Client: How can an antibody grip a surface where charged side chains lie among aromatic rings, hydrophobic patches and exposed backbone? That is the problem at this site on 3-hydroxyanthranilate 3,4-dioxygenase.

The target is: MSDTQIIRSAEFIASRAWGALDIANMNGITVRLHWTNQPYTWHINDGEEVFAVMDGEVEMHYRENGEEHIVRLKSGDIFYAGIGTEHVAHPCGEARILVIEKEDSV

The starting Fv is: VH: EVQLVESGAEVKKPGSSVKVSCKASGGSFFTAVFSWVRQAPGQGLEWMGRIVVPEGKTRYAQKFQGRVTITADESTSTAYMELSSLRSEDTAVYYCARSSEGLSDTALAYWGQGTTVTVSS VL: QSALTQPASVSGSLGQSVTISCTGTSSDPEIIYIISWYQQHPGKAPNLMIYDTKRLSGVSNRFSGSKSGNTASLTISGLQAEDEADYYCSSLVRNRKIVFGGGTKLTVL

Consultant: It must replace the water around polar groups while fitting the nonpolar ones. All structures and outcomes here are model predictions rather than experimental results. Numbering is sequential along each chain; HC and LC mark the antibody's heavy and light chains, and unprefixed residues belong to the target.

Client: The first mutant has HC F30I, HC E55L and LC R96G. HC F30 lies against A17, W18 and Q38, HC E55 pairs with R32 and hydrogen-bonds to Y40, and LC R96 contacts D46, S105 and V106.

Consultant: Predicted binding is weaker, so the start remains our baseline. No reliable pose emerges. Losing a ring, a salt bridge and a long side chain probably costs contact, but their effects cannot be separated.

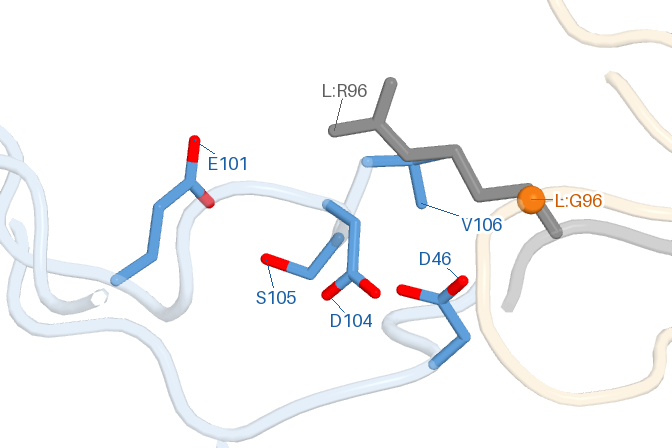
LC R96G is shown with the old side chain gray, the new residue orange, and target residues including D46, S105 and V106 blue. The close-ups each come from a single predicted structure, whose polar contacts are dashed; a bond that most other predictions lack is treated as absent in the text.

Client: What about HC T31N, HC D105G and LC I32L? The backbones of HC T31 and HC D105 bond to T41 and W42 respectively, while LC I32 grazes I44, I83 and G84.

Consultant: This mutant has weaker predicted binding and an uncertain placement. Glycine may loosen the HC CDR3 backbone that meets W42.

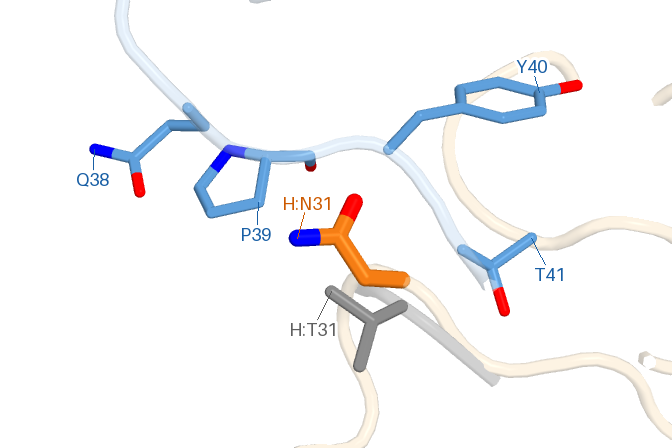
HC T31N, overlaid on the earlier pose, appears with target P39, Y40 and T41.

Client: And HC V52S, HC D105Q and LC R96Y? The original residues rest against Y40, H43 and D46, respectively.

Consultant: Predicted binding is far weaker. Without a dependable pose, I can only suggest that serine gives up nonpolar contact, or that tyrosine fits poorly near D46.

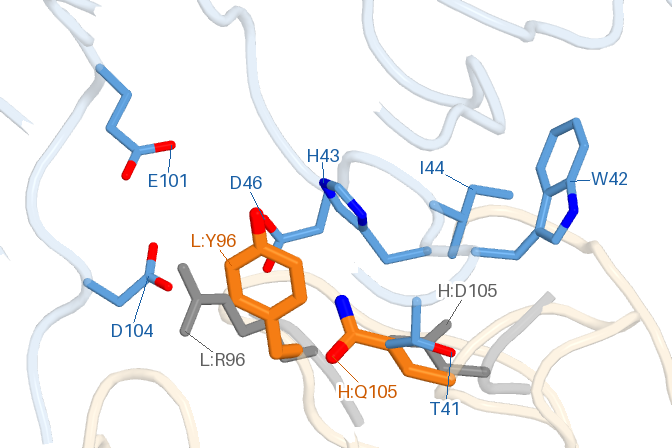
LC R96Y and HC D105Q are drawn with target W42, H43 and D46.

Client: HC R59 forms a salt bridge with D104, and LC R96 reaches from D46 to V106. How do HC R59W and LC R96K fare?

Consultant: Predicted binding is about the same, and the baseline stays. Tryptophan finds no lasting contact, while lysine keeps the packing and backbone bond at D46. The D104 salt bridge therefore seems dispensable here.

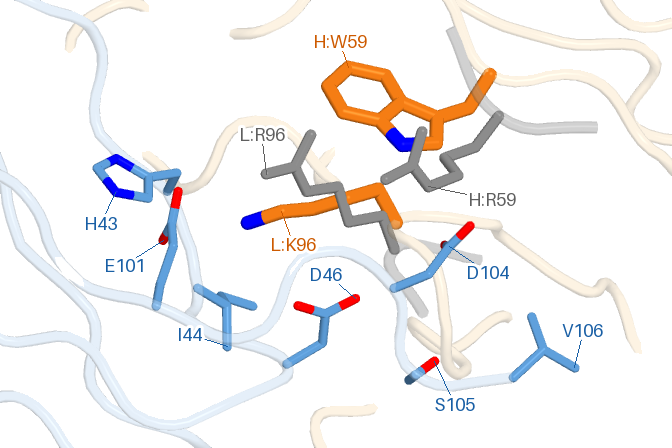
LC R96K and HC R59W appear with target D46, D104 and V106.

Client: Consider HC V52I, HC G102D and HC S104P. The valine touches Y40, the glycine backbone bonds to R63, and the serine sits against H43, I44 and E86.

Consultant: Together they make predicted binding stronger and become the baseline. Proline keeps the serine's neighbours, aspartate keeps the R63 bond, and isoleucine only brushes Y40. HC D105 gains contact with T41 and W42, although some hydrogen bonds elsewhere disappear. Proline may stiffen HC CDR3 in a useful shape, and aspartate may complement the positive R63.

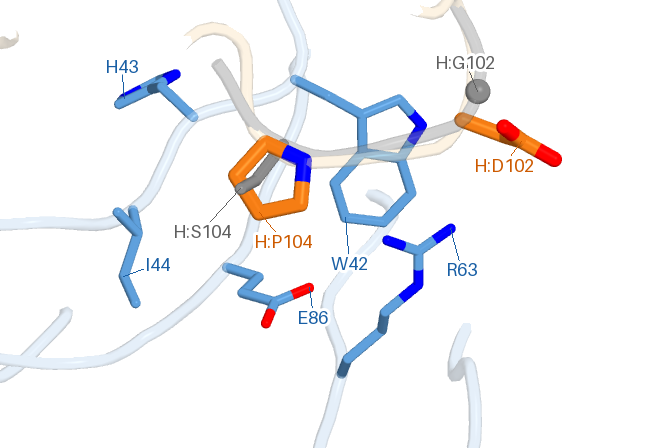
HC S104P and HC G102D are shown with target H43, I44, R63 and E86.

Client: HC T31 now lies against P39 and Y40, and HC G56 hardly reaches R16. What do HC T31R and HC G56L do?

Consultant: Predicted binding is stronger, and both carry forward. HC R31 touches P39 and bonds to the Y40 backbone, while its own backbone bonds to T41. HC L56 meets R16, probably because arginine's hydrocarbon stem offers leucine a surface. These gains apparently outweigh HC D105 losing its recent contacts.

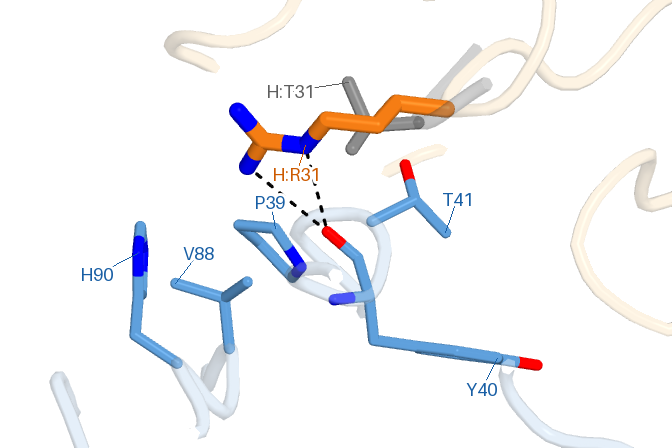
HC T31R appears with target P39, Y40 and T41.

Client: Next come HC F30V, HC I52M and HC E55Q. The phenylalanine spans R16, A17, W18 and Q38, the isoleucine skims Y40 and T41, and the glutamate engages R32 and Y40.

Consultant: The result is far weaker predicted binding. Methionine reaches V106, but valine makes no stable contact, and glutamine rests on Y40 without the hydrogen bond or R32 salt bridge. As in the first mutant, the ring, the charge or both seem important.

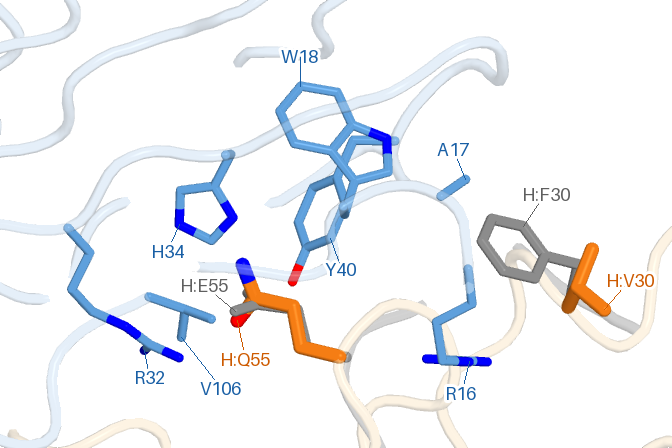
HC E55Q and HC F30V are drawn with target W18, R32 and Y40.

Client: How about HC P54Q, HC P104R and LC R96W? HC P54 contacts R16, Y40 and T41, HC P104 meets H43, I44 and E86, and LC R96 touches D46 and V106.

Consultant: Predicted binding is much weaker, with no trustworthy pose. Replacing both prolines may relax their loops, and the larger side chains may crowd the interface.

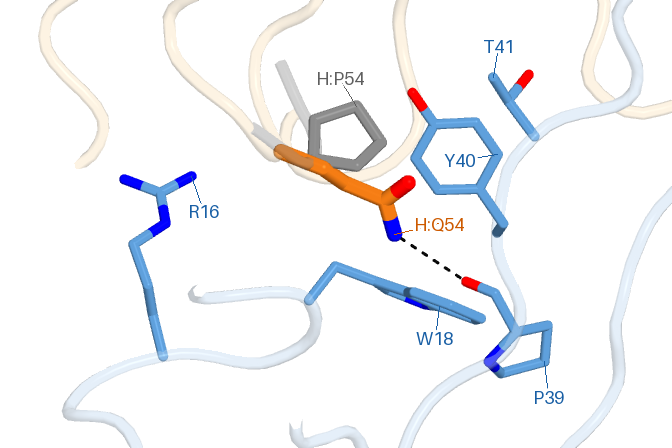
HC P54Q is shown with target R16, Y40 and T41.

Client: Take LC P29V, LC N95G and LC R96N. The proline has no regular partner. The other two bond to D46 through their backbones, with the asparagine also touching D104 and the arginine V106.

Consultant: Here predicted binding is stronger, giving a new baseline. Both D46 bonds persist, LC N96 touches V106, and LC V29 stays out of contact. HC R31 loses its T41 bond, so the contacts do not explain the gain. Smaller residues might let LC CDR3 settle with less strain.

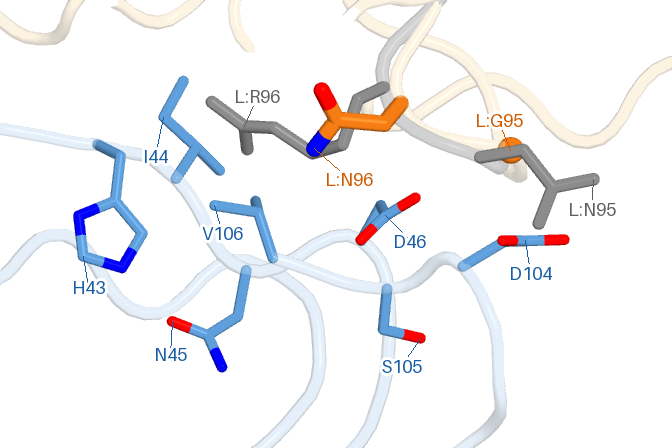
LC R96N and LC N95G appear with target D46, D104 and V106.

Client: HC K57 bonds to the S105 backbone, and HC R59 pairs with D104. What happens with HC K57Y and HC R59Y?

Consultant: Predicted binding becomes far weaker, and the pose is unresolved. Since the mutant containing HC R59W is tolerated, the lost salt bridge is an unlikely sole cause. Two nearby rings may be too bulky.

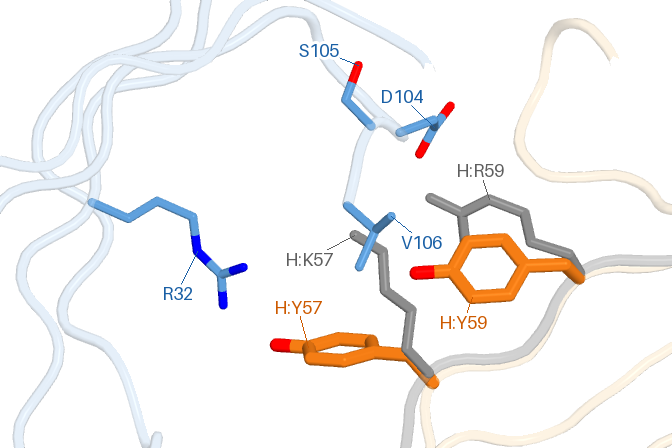
HC R59Y and HC K57Y, overlaid on the earlier pose, appear with target D104, S105 and V106.

Client: And HC R31K with LC G95D? The arginine contacts P39 and the Y40 backbone, and the glycine bonds to D46.

Consultant: That pair gives weaker predicted binding. Lysine makes a backbone bond to T41 but lacks the Y40 bond, and aspartate scarcely meets D46. Positive charge alone may not replace arginine's hydrogen-bonding head, and D46 may repel the new acid.

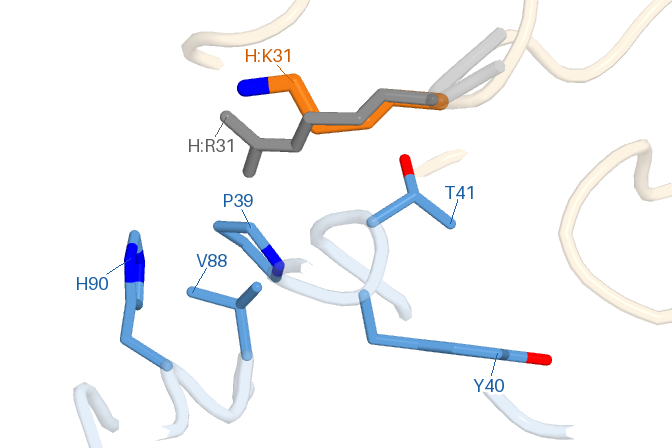
HC R31K is drawn with target P39, Y40 and T41.

Client: Suppose that same arginine takes the substitution HC R31V, alongside HC L103Y, where leucine just brushes W42.

Consultant: Again, predicted binding is weaker. Valine retains P39 but has no side-chain donor for the Y40 backbone. Tyrosine still only brushes W42, so it probably offers little compensation.

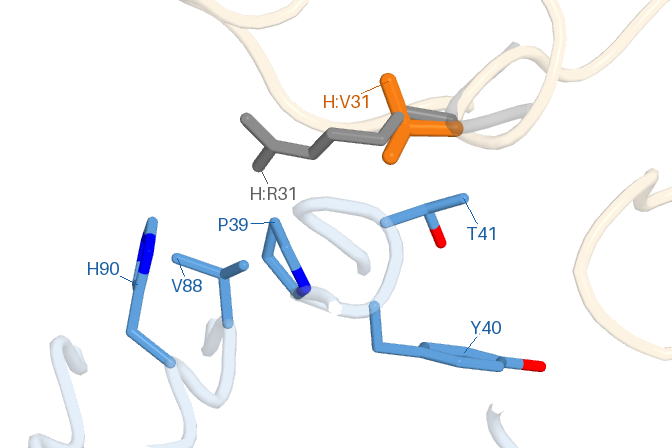
HC R31V is shown with target P39, Y40 and T41.

Client: What of HC L103F, LC Y51A and LC N96D? Besides the leucine near W42, these replace a tyrosine bonded to E86 and an asparagine contacting D46 and V106.

Consultant: Predicted binding is far weaker, and the pose shifts. Alanine loses E86, aspartate keeps V106 but loses the D46 bond, and phenylalanine merely grazes R63 and E86. Removing one acid's partner while putting negative charge beside another plausibly unsettles the interface.

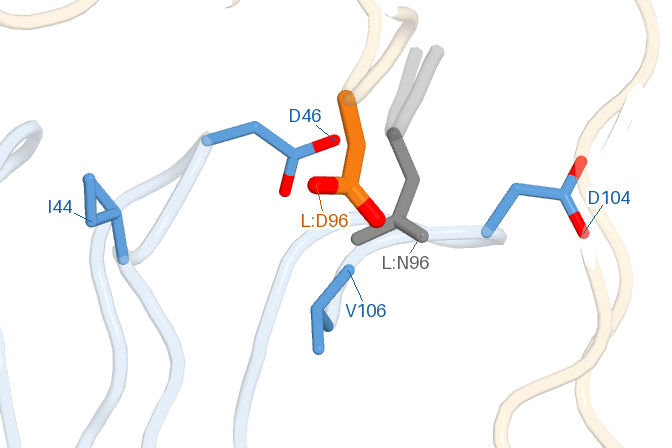
LC N96D appears with target D46, D104 and V106.

Client: Another mutant combines HC L56I, HC D105L and LC N96R. The leucine rests on R16, the aspartate engages T41, W42 and H43, and the asparagine meets D46 and V106.

Consultant: Its predicted binding is much weaker, although isoleucine keeps R16 and arginine adds a salt bridge to E101. HC L105 retains only a faint touch on W42, which makes it my main suspect. Every mutant replacing HC D105 fares worse, though none changes it alone.

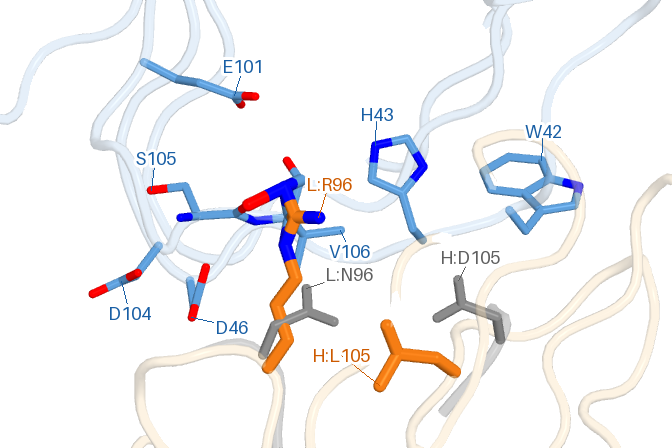
LC N96R and HC D105L are drawn with target W42, H43, D46 and E101.

Client: What if LC N96R comes with LC K54A and LC G95Y? The lysine barely reaches G66, while the other two have backbone bonds to D46.

Consultant: Predicted binding comes out weaker. Those bonds survive, tyrosine touches D104, and arginine bonds to the I44 backbone. However, alanine loses contact, and the salt bridge from HC E55 to R32 disappears. Bulk in LC CDR3 may buy local contacts at the expense of distant ones.

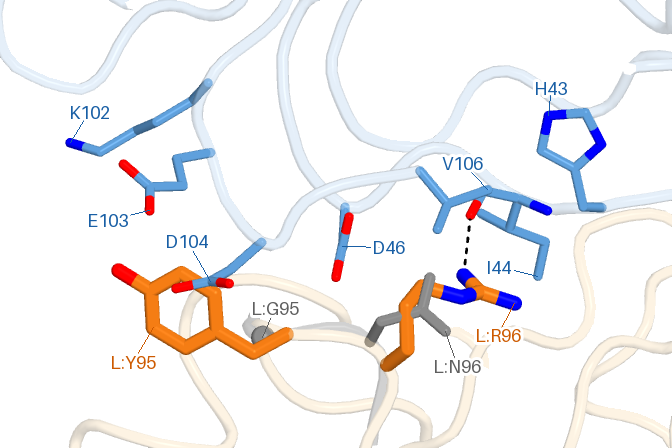
LC N96R and LC G95Y are shown with target I44, D46 and D104.

Client: How do HC K57L and HC S99N compare? The lysine bonds to the S105 backbone, and the serine has no consistent target contact.

Consultant: They yield stronger predicted binding and join the baseline. HC L57 and HC I52 both lie against V106, HC N99 hydrogen-bonds to T41, and HC R31 regains its T41 bond. Covering a hydrophobic valine and satisfying a polar threonine could each contribute.

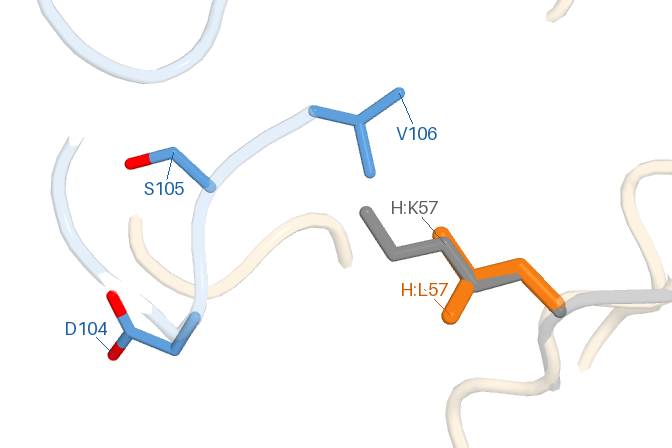
HC K57L appears with target D104, S105 and V106.

Client: And HC A32S, HC T106I and LC I34V? The alanine has no steady partner, the threonine touches I44, and the isoleucine touches I44 and G84.

Consultant: Predicted binding is essentially unchanged, so the baseline stands. Serine remains unengaged, and both other replacements meet I44, suggesting that this patch tolerates modest changes among branched side chains.

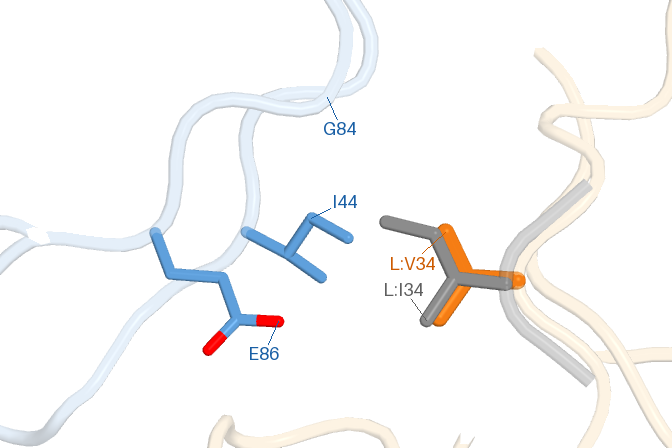
LC I34V is drawn with target I44, G84 and E86.

Client: Which design is best overall?

Consultant: It carries HC T31R, V52I, G56L, K57L, S99N, G102D and S104P, with LC P29V, N95G and R96N. Its predicted binding is far stronger than the start's, and its interface is confidently modelled.

Its sequence is: VH: EVQLVESGAEVKKPGSSVKVSCKASGGSFFRAVFSWVRQAPGQGLEWMGRIIVPELLTRYAQKFQGRVTITADESTSTAYMELSSLRSEDTAVYYCARNSEDLPDTALAYWGQGTTVTVSS VL: QSALTQPASVSGSLGQSVTISCTGTSSDVEIIYIISWYQQHPGKAPNLMIYDTKRLSGVSNRFSGSKSGNTASLTISGLQAEDEADYYCSSLVRGNKIVFGGGTKLTVL

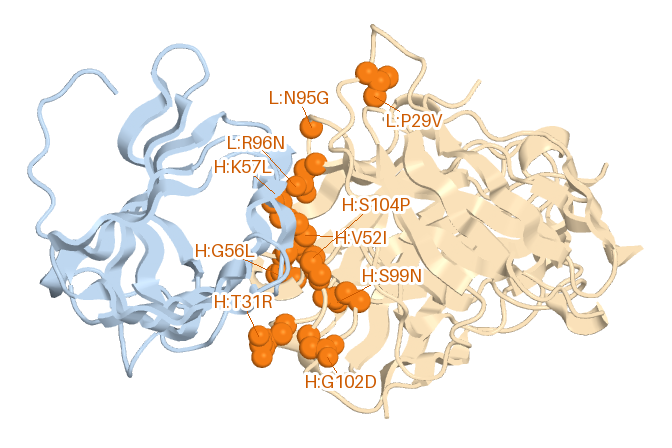
The final complex shows the target in pale blue and the binder in pale orange, with side chains that differ from the start as orange spheres.

Client: So what does this target want from a binder?

Consultant: The substitutions come in groups, so individual preferences are inferences. The predictions favor an aromatic ring at HC 30 against W18, an acid at HC 55 facing R32, and aliphatic side chains at HC 56 for R16 and at HC 52 and HC 57 for V106. Along Y40 to I44, they favor hydrogen bonds from HC R31, HC N99 and HC D105, supported by prolines at HC 54 and HC 104. They also favor LC Y51 beside E86, and small, neutral residues at LC 95 and LC 96 presenting their backbones to D46. They disfavor acids near D46, paired tyrosines at HC 57 and HC 59, and new contacts that come at the cost of those with W42 or R32.